Editing an antibody Fv against a PqqD family protein

The target, a PqqD family protein from Desulfosporinosus: MTFKIKLKTGFFKTQPYDLILGKGQIILTPLEDNYDRCLVINGEDLQAIWIIIRNVSAELEIMTATNSYIASFTDHTYLEEVSIVLAKEFGRKVILQDEF

The starting Fv: VH: EVKLVESGGGLVQPGGSLKLSCAASGITFDESSMSWVRQTPEKRLEWVAYILFVFGFKYYPDTVKGRFTISRDNAKNSLYLQMSSLRSEDTAMYYCARAYFDEDYGLFMDVWGAGTTVTVSS VL: DIQMTQSPSSLSASLGGKVTITCKASQDIDNYLAWYQHKPGKGPRLLIQYASTLQPDIPSRFTGSGSGRDYSFSISNLEPEDIAIYYCLQRKNYRTFGGGTQLEIK

The site centred on a target helix spanning L79 to K88, with the preceding loop and nearby strands. Heavy CDR-H2 and CDR-H3 covered a hydrophobic patch around I84, while light CDR-L3 met the loop and the acidic E80 and E81.

All structures were modelled, and every verdict on binding came from a prediction, not a measurement. Numbering is sequential along each chain. Antibody residues are marked heavy or light, and unmarked residues are the target's.

Mutant 1. Light D to E at position 30 and light Q to K at position 55 left predicted binding about unchanged. The longer light E30 reached Y78 with a hydrogen bond, while light position 55 stayed out of steady contact. Heavy Y59 lost its packing on E80, and neither edit was kept.

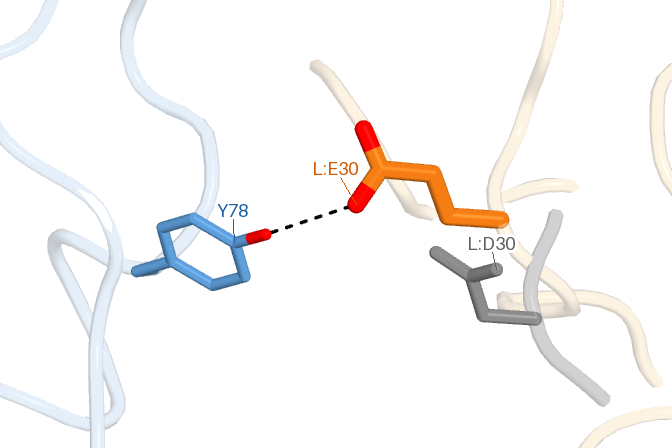
Light D to E at position 30 beside Y78, with the old side chain gray, the new one orange and the target blue. The close-ups each come from a single predicted structure, whose polar contacts are dashed; the text follows the consensus of the predictions, so the two can differ.

Mutant 2. Heavy V to A at position 54 and light Y to G at position 94 ranked lower than the start. The valine had covered S83, I84 and A87, and the tyrosine had hydrogen-bonded to H76. Smaller residues probably gave up these contacts, although the mutant could not be placed reliably.

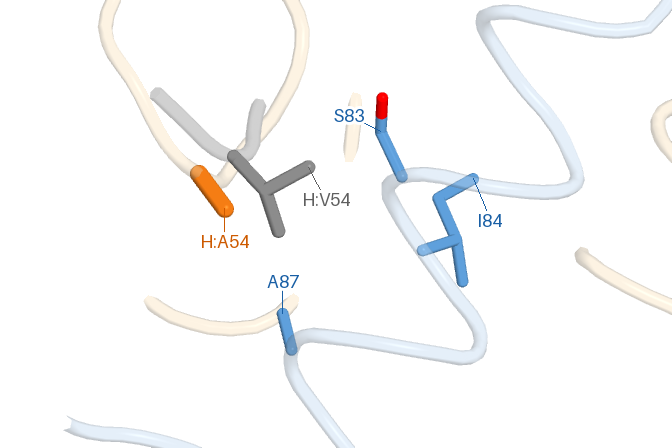
Heavy V to A at position 54, with S83, I84 and A87.

Mutant 3. Heavy Y to T at position 50 and light D to E at position 30 improved predicted binding, and both were carried forward. Heavy position 50 stopped pressing on E80, heavy L52 left I84, and light E30 again hydrogen-bonded to Y78. Comparison with mutant 1 suggested that removing the ring beside E80 helped, but that edit was never tested alone.

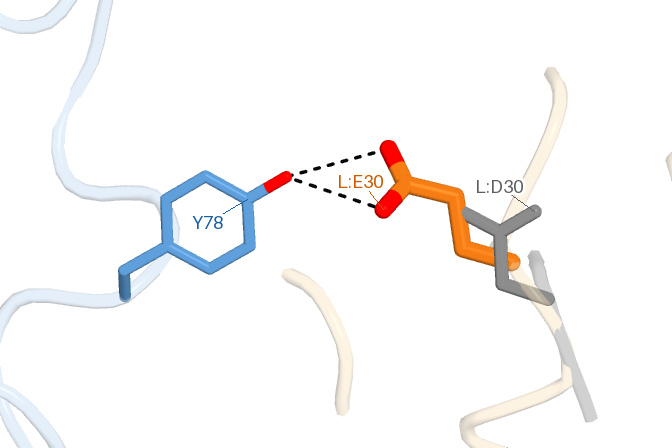
Light D to E at position 30, with Y78.

Mutant 4. Heavy F to V at position 55 and light R to S at position 95 were predicted to impair binding severely. The phenylalanine had nestled among I51, S83, A87, V94 and L96, and the arginine had formed a salt bridge with E80. No trustworthy complex emerged, perhaps because both anchors were shortened together.

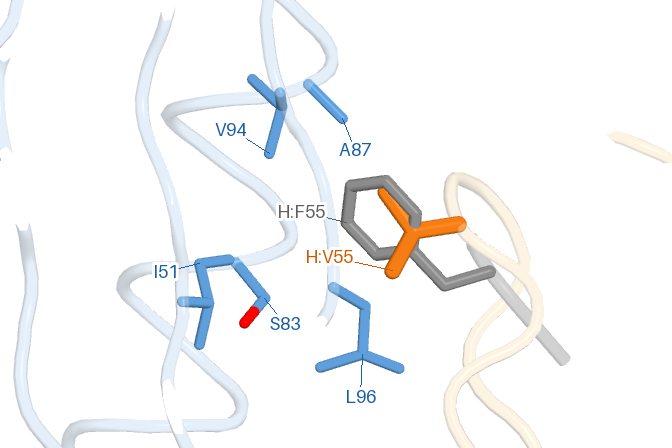
Heavy F to V at position 55, with I51, S83, A87, V94 and L96.

Mutant 5. With heavy F to L at position 101 and light R to Y at position 95, predicted binding was reduced. Leucine retained M1, E81 and I84 but missed V85, and tyrosine replaced the E80 salt bridge with a hydrogen bond. New contacts, including a salt bridge from light R91 to E80, apparently did not compensate.

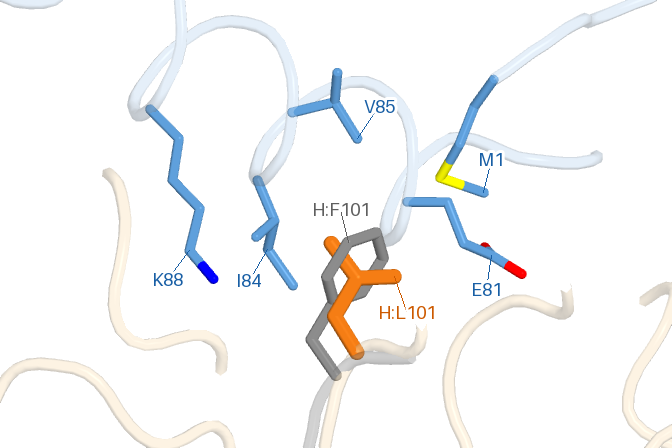
Heavy F to L at position 101, with M1, E81, I84, V85 and K88.

Mutant 6. Heavy F to S at position 57 ranked higher, giving the best design so far. The ring had lain against I53, L79 and L96, whereas serine only grazed L96. Elsewhere, heavy E103 gained a salt bridge with K88, heavy L107 a backbone hydrogen bond to E81, and light Y94 a hydrogen bond to H76. Less bulk may have let the other loops settle closer.

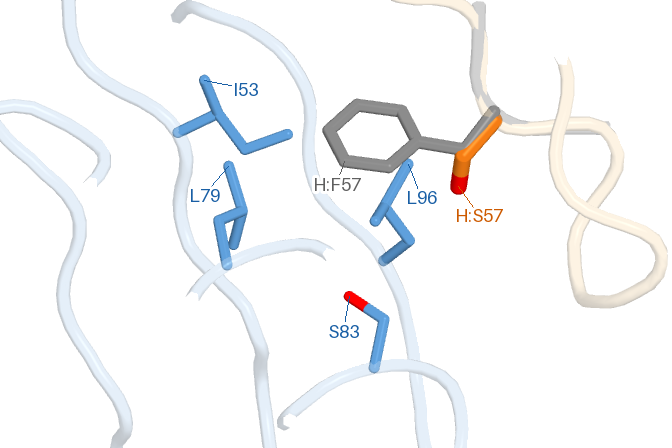
Heavy F to S at position 57, with I53, L79, S83 and L96.

Mutant 7. The mutant with heavy F to Y at position 53 and light R to Y at position 95 was predicted to bind much more weakly. Heavy Y53 still rested on I84, while light Y95 touched and hydrogen-bonded to E80 without pairing its charge. As in mutant 5, the lost salt bridge was a plausible cause, though not an isolated one.

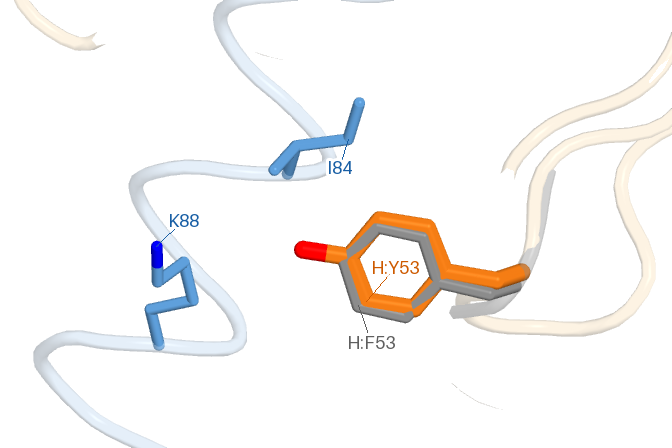
Heavy F to Y at position 53, with I84 and K88.

Mutant 8. Heavy L to G at position 52 reduced predicted binding. Leucine had leaned on E80 and I84, but glycine scarcely reached E80, and heavy V54 and heavy F55 both lost A87. New hydrogen bonds, from heavy S33 to E80 and light K92 to T77, seemed a poor exchange for that packing.

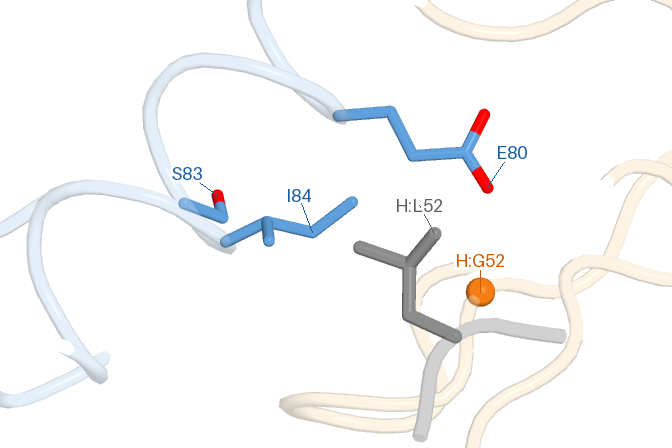
Heavy L to G at position 52, with E80, S83 and I84.

Mutant 9. Heavy L to G at position 52 with heavy F to L at position 101 ranked far lower than the best design so far. Glycine made no lasting contact, heavy L101 missed E81 and V85, and heavy F55 and heavy Y59 also lost packing. The drop exceeded that of mutant 8, suggesting that leucine could not fill the ring's place.

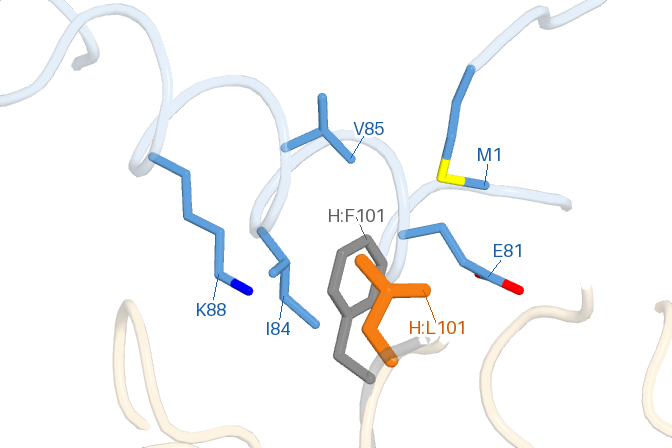
Heavy F to L at position 101, with M1, E81, I84, V85 and K88.

Mutant 10. Heavy T to R at position 50 and light Y to V at position 32 sharply reduced predicted binding. The threonine had only brushed E80, and the tyrosine had lain against Y78. Crowding by arginine or loss of aromatic packing could explain this, but the mutant's placement was uncertain.

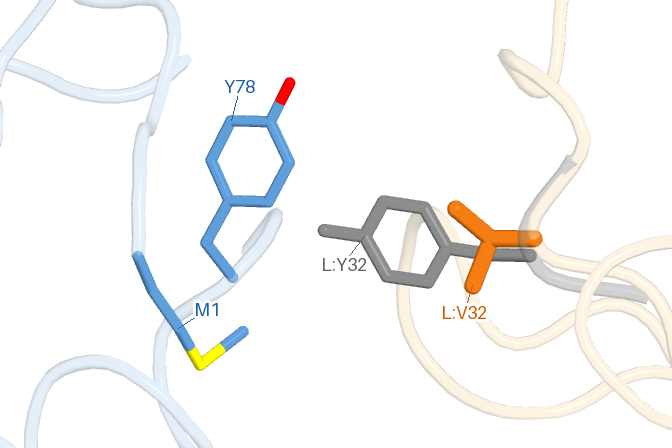
Light Y to V at position 32, overlaid on the earlier pose, with M1 and Y78.

Mutant 11. Heavy G to K at position 106 and light Y to W at position 94 were predicted to impair binding greatly. The glycine had sat just within reach of M1 and E81, while the tyrosine had engaged H76 through packing and a hydrogen bond. Larger residues may not have fitted, though no dependable model showed this.

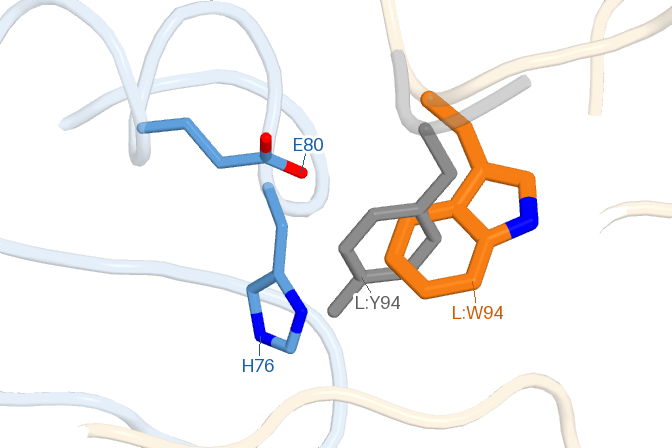
Light Y to W at position 94, overlaid on the earlier pose, with H76 and E80.

Mutant 12. With heavy E to L at position 103 and light K to I at position 92, the Fv was predicted to bind more tightly, and both edits stayed. Heavy L103 gave up the K88 salt bridge and merely skimmed M1. Light I92 kept the T77 contact and the backbone hydrogen bond with Y78, and added packing on Y78. That nonpolar contact may have outweighed the lost charge pair.

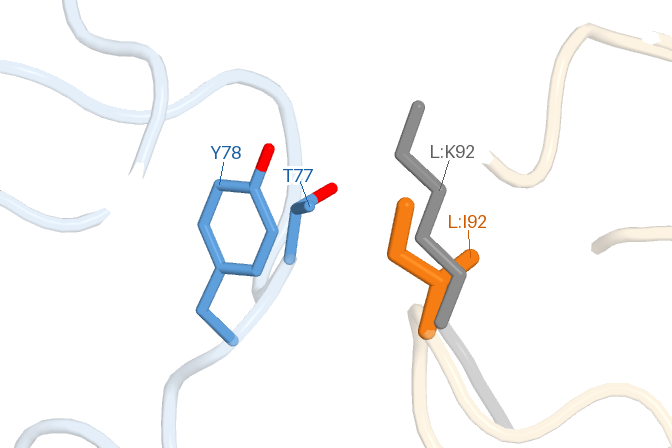
Light K to I at position 92, with T77 and Y78.

Mutant 13. Light Y to D at position 50 ranked higher and was carried forward. Neither residue touched the target consistently, so the contacts did not explain the gain.

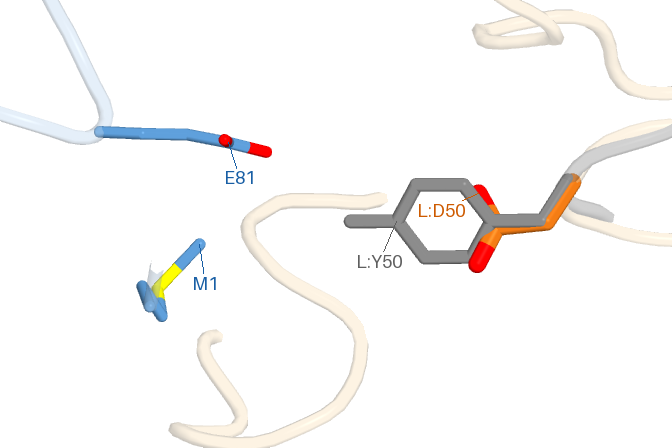
Light Y to D at position 50, with M1 and E81.

Mutant 14. Heavy L to I at position 107 and light N to Y at position 93 greatly reduced predicted binding. Heavy I107 preserved the leucine's contacts. Light Y93 pressed on D75 and H76, which asparagine had hardly reached, but light I92 lost T77 and light Y94 lost H76. The new ring may have displaced its neighbours.

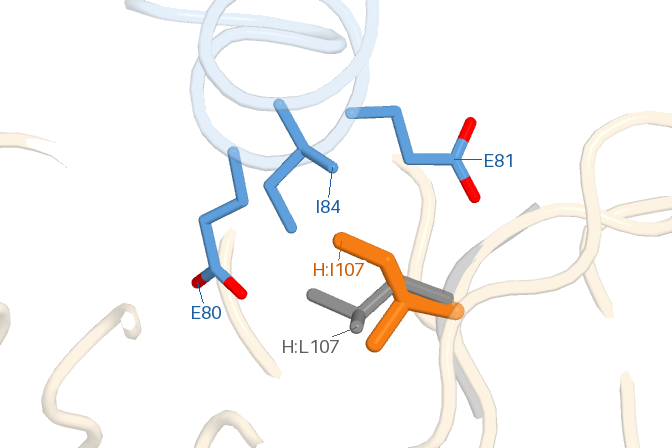
Heavy L to I at position 107, with E80, E81 and I84.

Mutant 15. Heavy F to I at position 55 and light Y to F at position 32 ranked far lower. Isoleucine retained only V94 from the phenylalanine's pocket, and heavy L52, heavy F53 and heavy V54 lost contacts along the helix. Light F32 kept Y78 and added E81, so the heavy edit seemed the likelier cause.

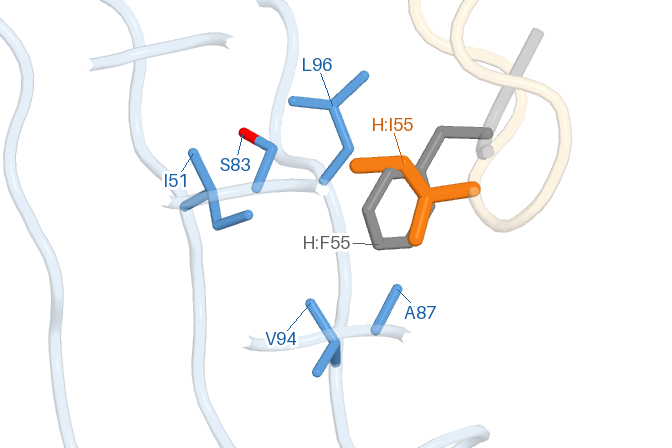
Heavy F to I at position 55, with I51, S83, A87, V94 and L96.

Mutant 16. After heavy S to R at position 33 and light E to I at position 30, the Fv was predicted to bind far more weakly. Serine had lightly touched I84, where a long, charged residue may fit poorly, and isoleucine could not supply glutamate's hydrogen bond to Y78. The modelled complex was too uncertain to confirm either explanation.

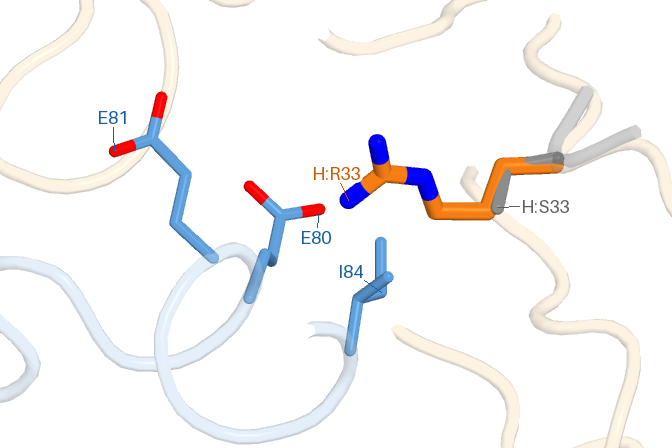
Heavy S to R at position 33, overlaid on the earlier pose, with E80, E81 and I84.

Mutant 17. Heavy L to G at position 52 and heavy F to Q at position 101 ranked far lower. The leucine had covered E80 and I84, and the phenylalanine M1, I84, V85 and K88. No convincing binding arrangement was found, plausibly because so much hydrophobic cover around I84 was gone.

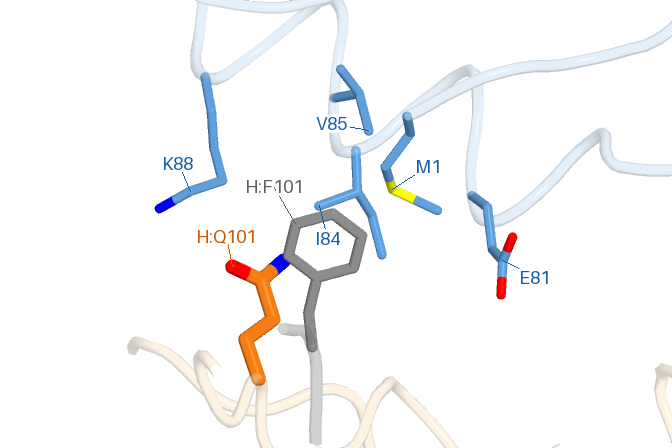
Heavy F to Q at position 101, overlaid on the earlier pose, with M1, E81, I84, V85 and K88.

The best design overall was mutant 13, predicted to bind far more tightly than the start. It carried heavy T50, S57 and L103, and light E30, D50 and I92.

Its sequence: VH: EVKLVESGGGLVQPGGSLKLSCAASGITFDESSMSWVRQTPEKRLEWVATILFVFGSKYYPDTVKGRFTISRDNAKNSLYLQMSSLRSEDTAMYYCARAYFDLDYGLFMDVWGAGTTVTVSS VL: DIQMTQSPSSLSASLGGKVTITCKASQDIENYLAWYQHKPGKGPRLLIQDASTLQPDIPSRFTGSGSGRDYSFSISNLEPEDIAIYYCLQRINYRTFGGGTQLEIK

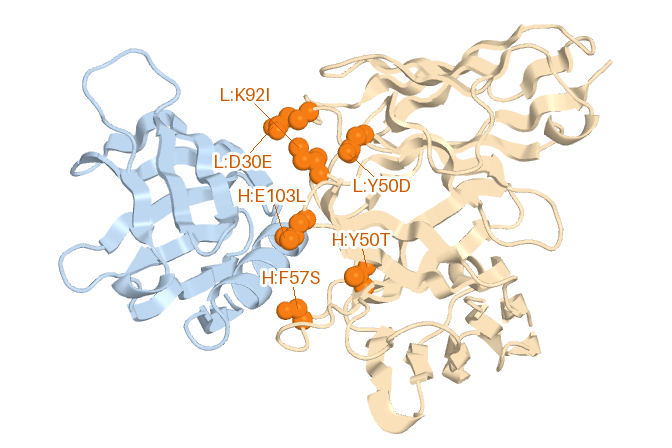
The final complex, with the target pale blue, the Fv pale orange and the changed side chains as orange spheres.

Against this target, the predictions favored hydrophobic cover for the helix: phenylalanine at heavy 55 for the pocket around A87 and V94, phenylalanine at heavy 101 for M1, I84 and V85, and leucine at heavy 52, supported by heavy F53, V54 and L107. Light R91 and R95 supplied positive partners for E81 and E80. On the target's loop, the favored design surrounded Y78 with hydrogen-bonding light E30, aromatic light Y32 and nonpolar light I92, while light Y94 held H76.

The predictions also favored a small residue at heavy 57 and, on the weaker evidence of paired edits, at heavy 33, 50 and 106. They argued against shrinking the hydrophobic anchors and, again from paired edits, against removing the charge at light 95 or adding bulk at light 93 and 94.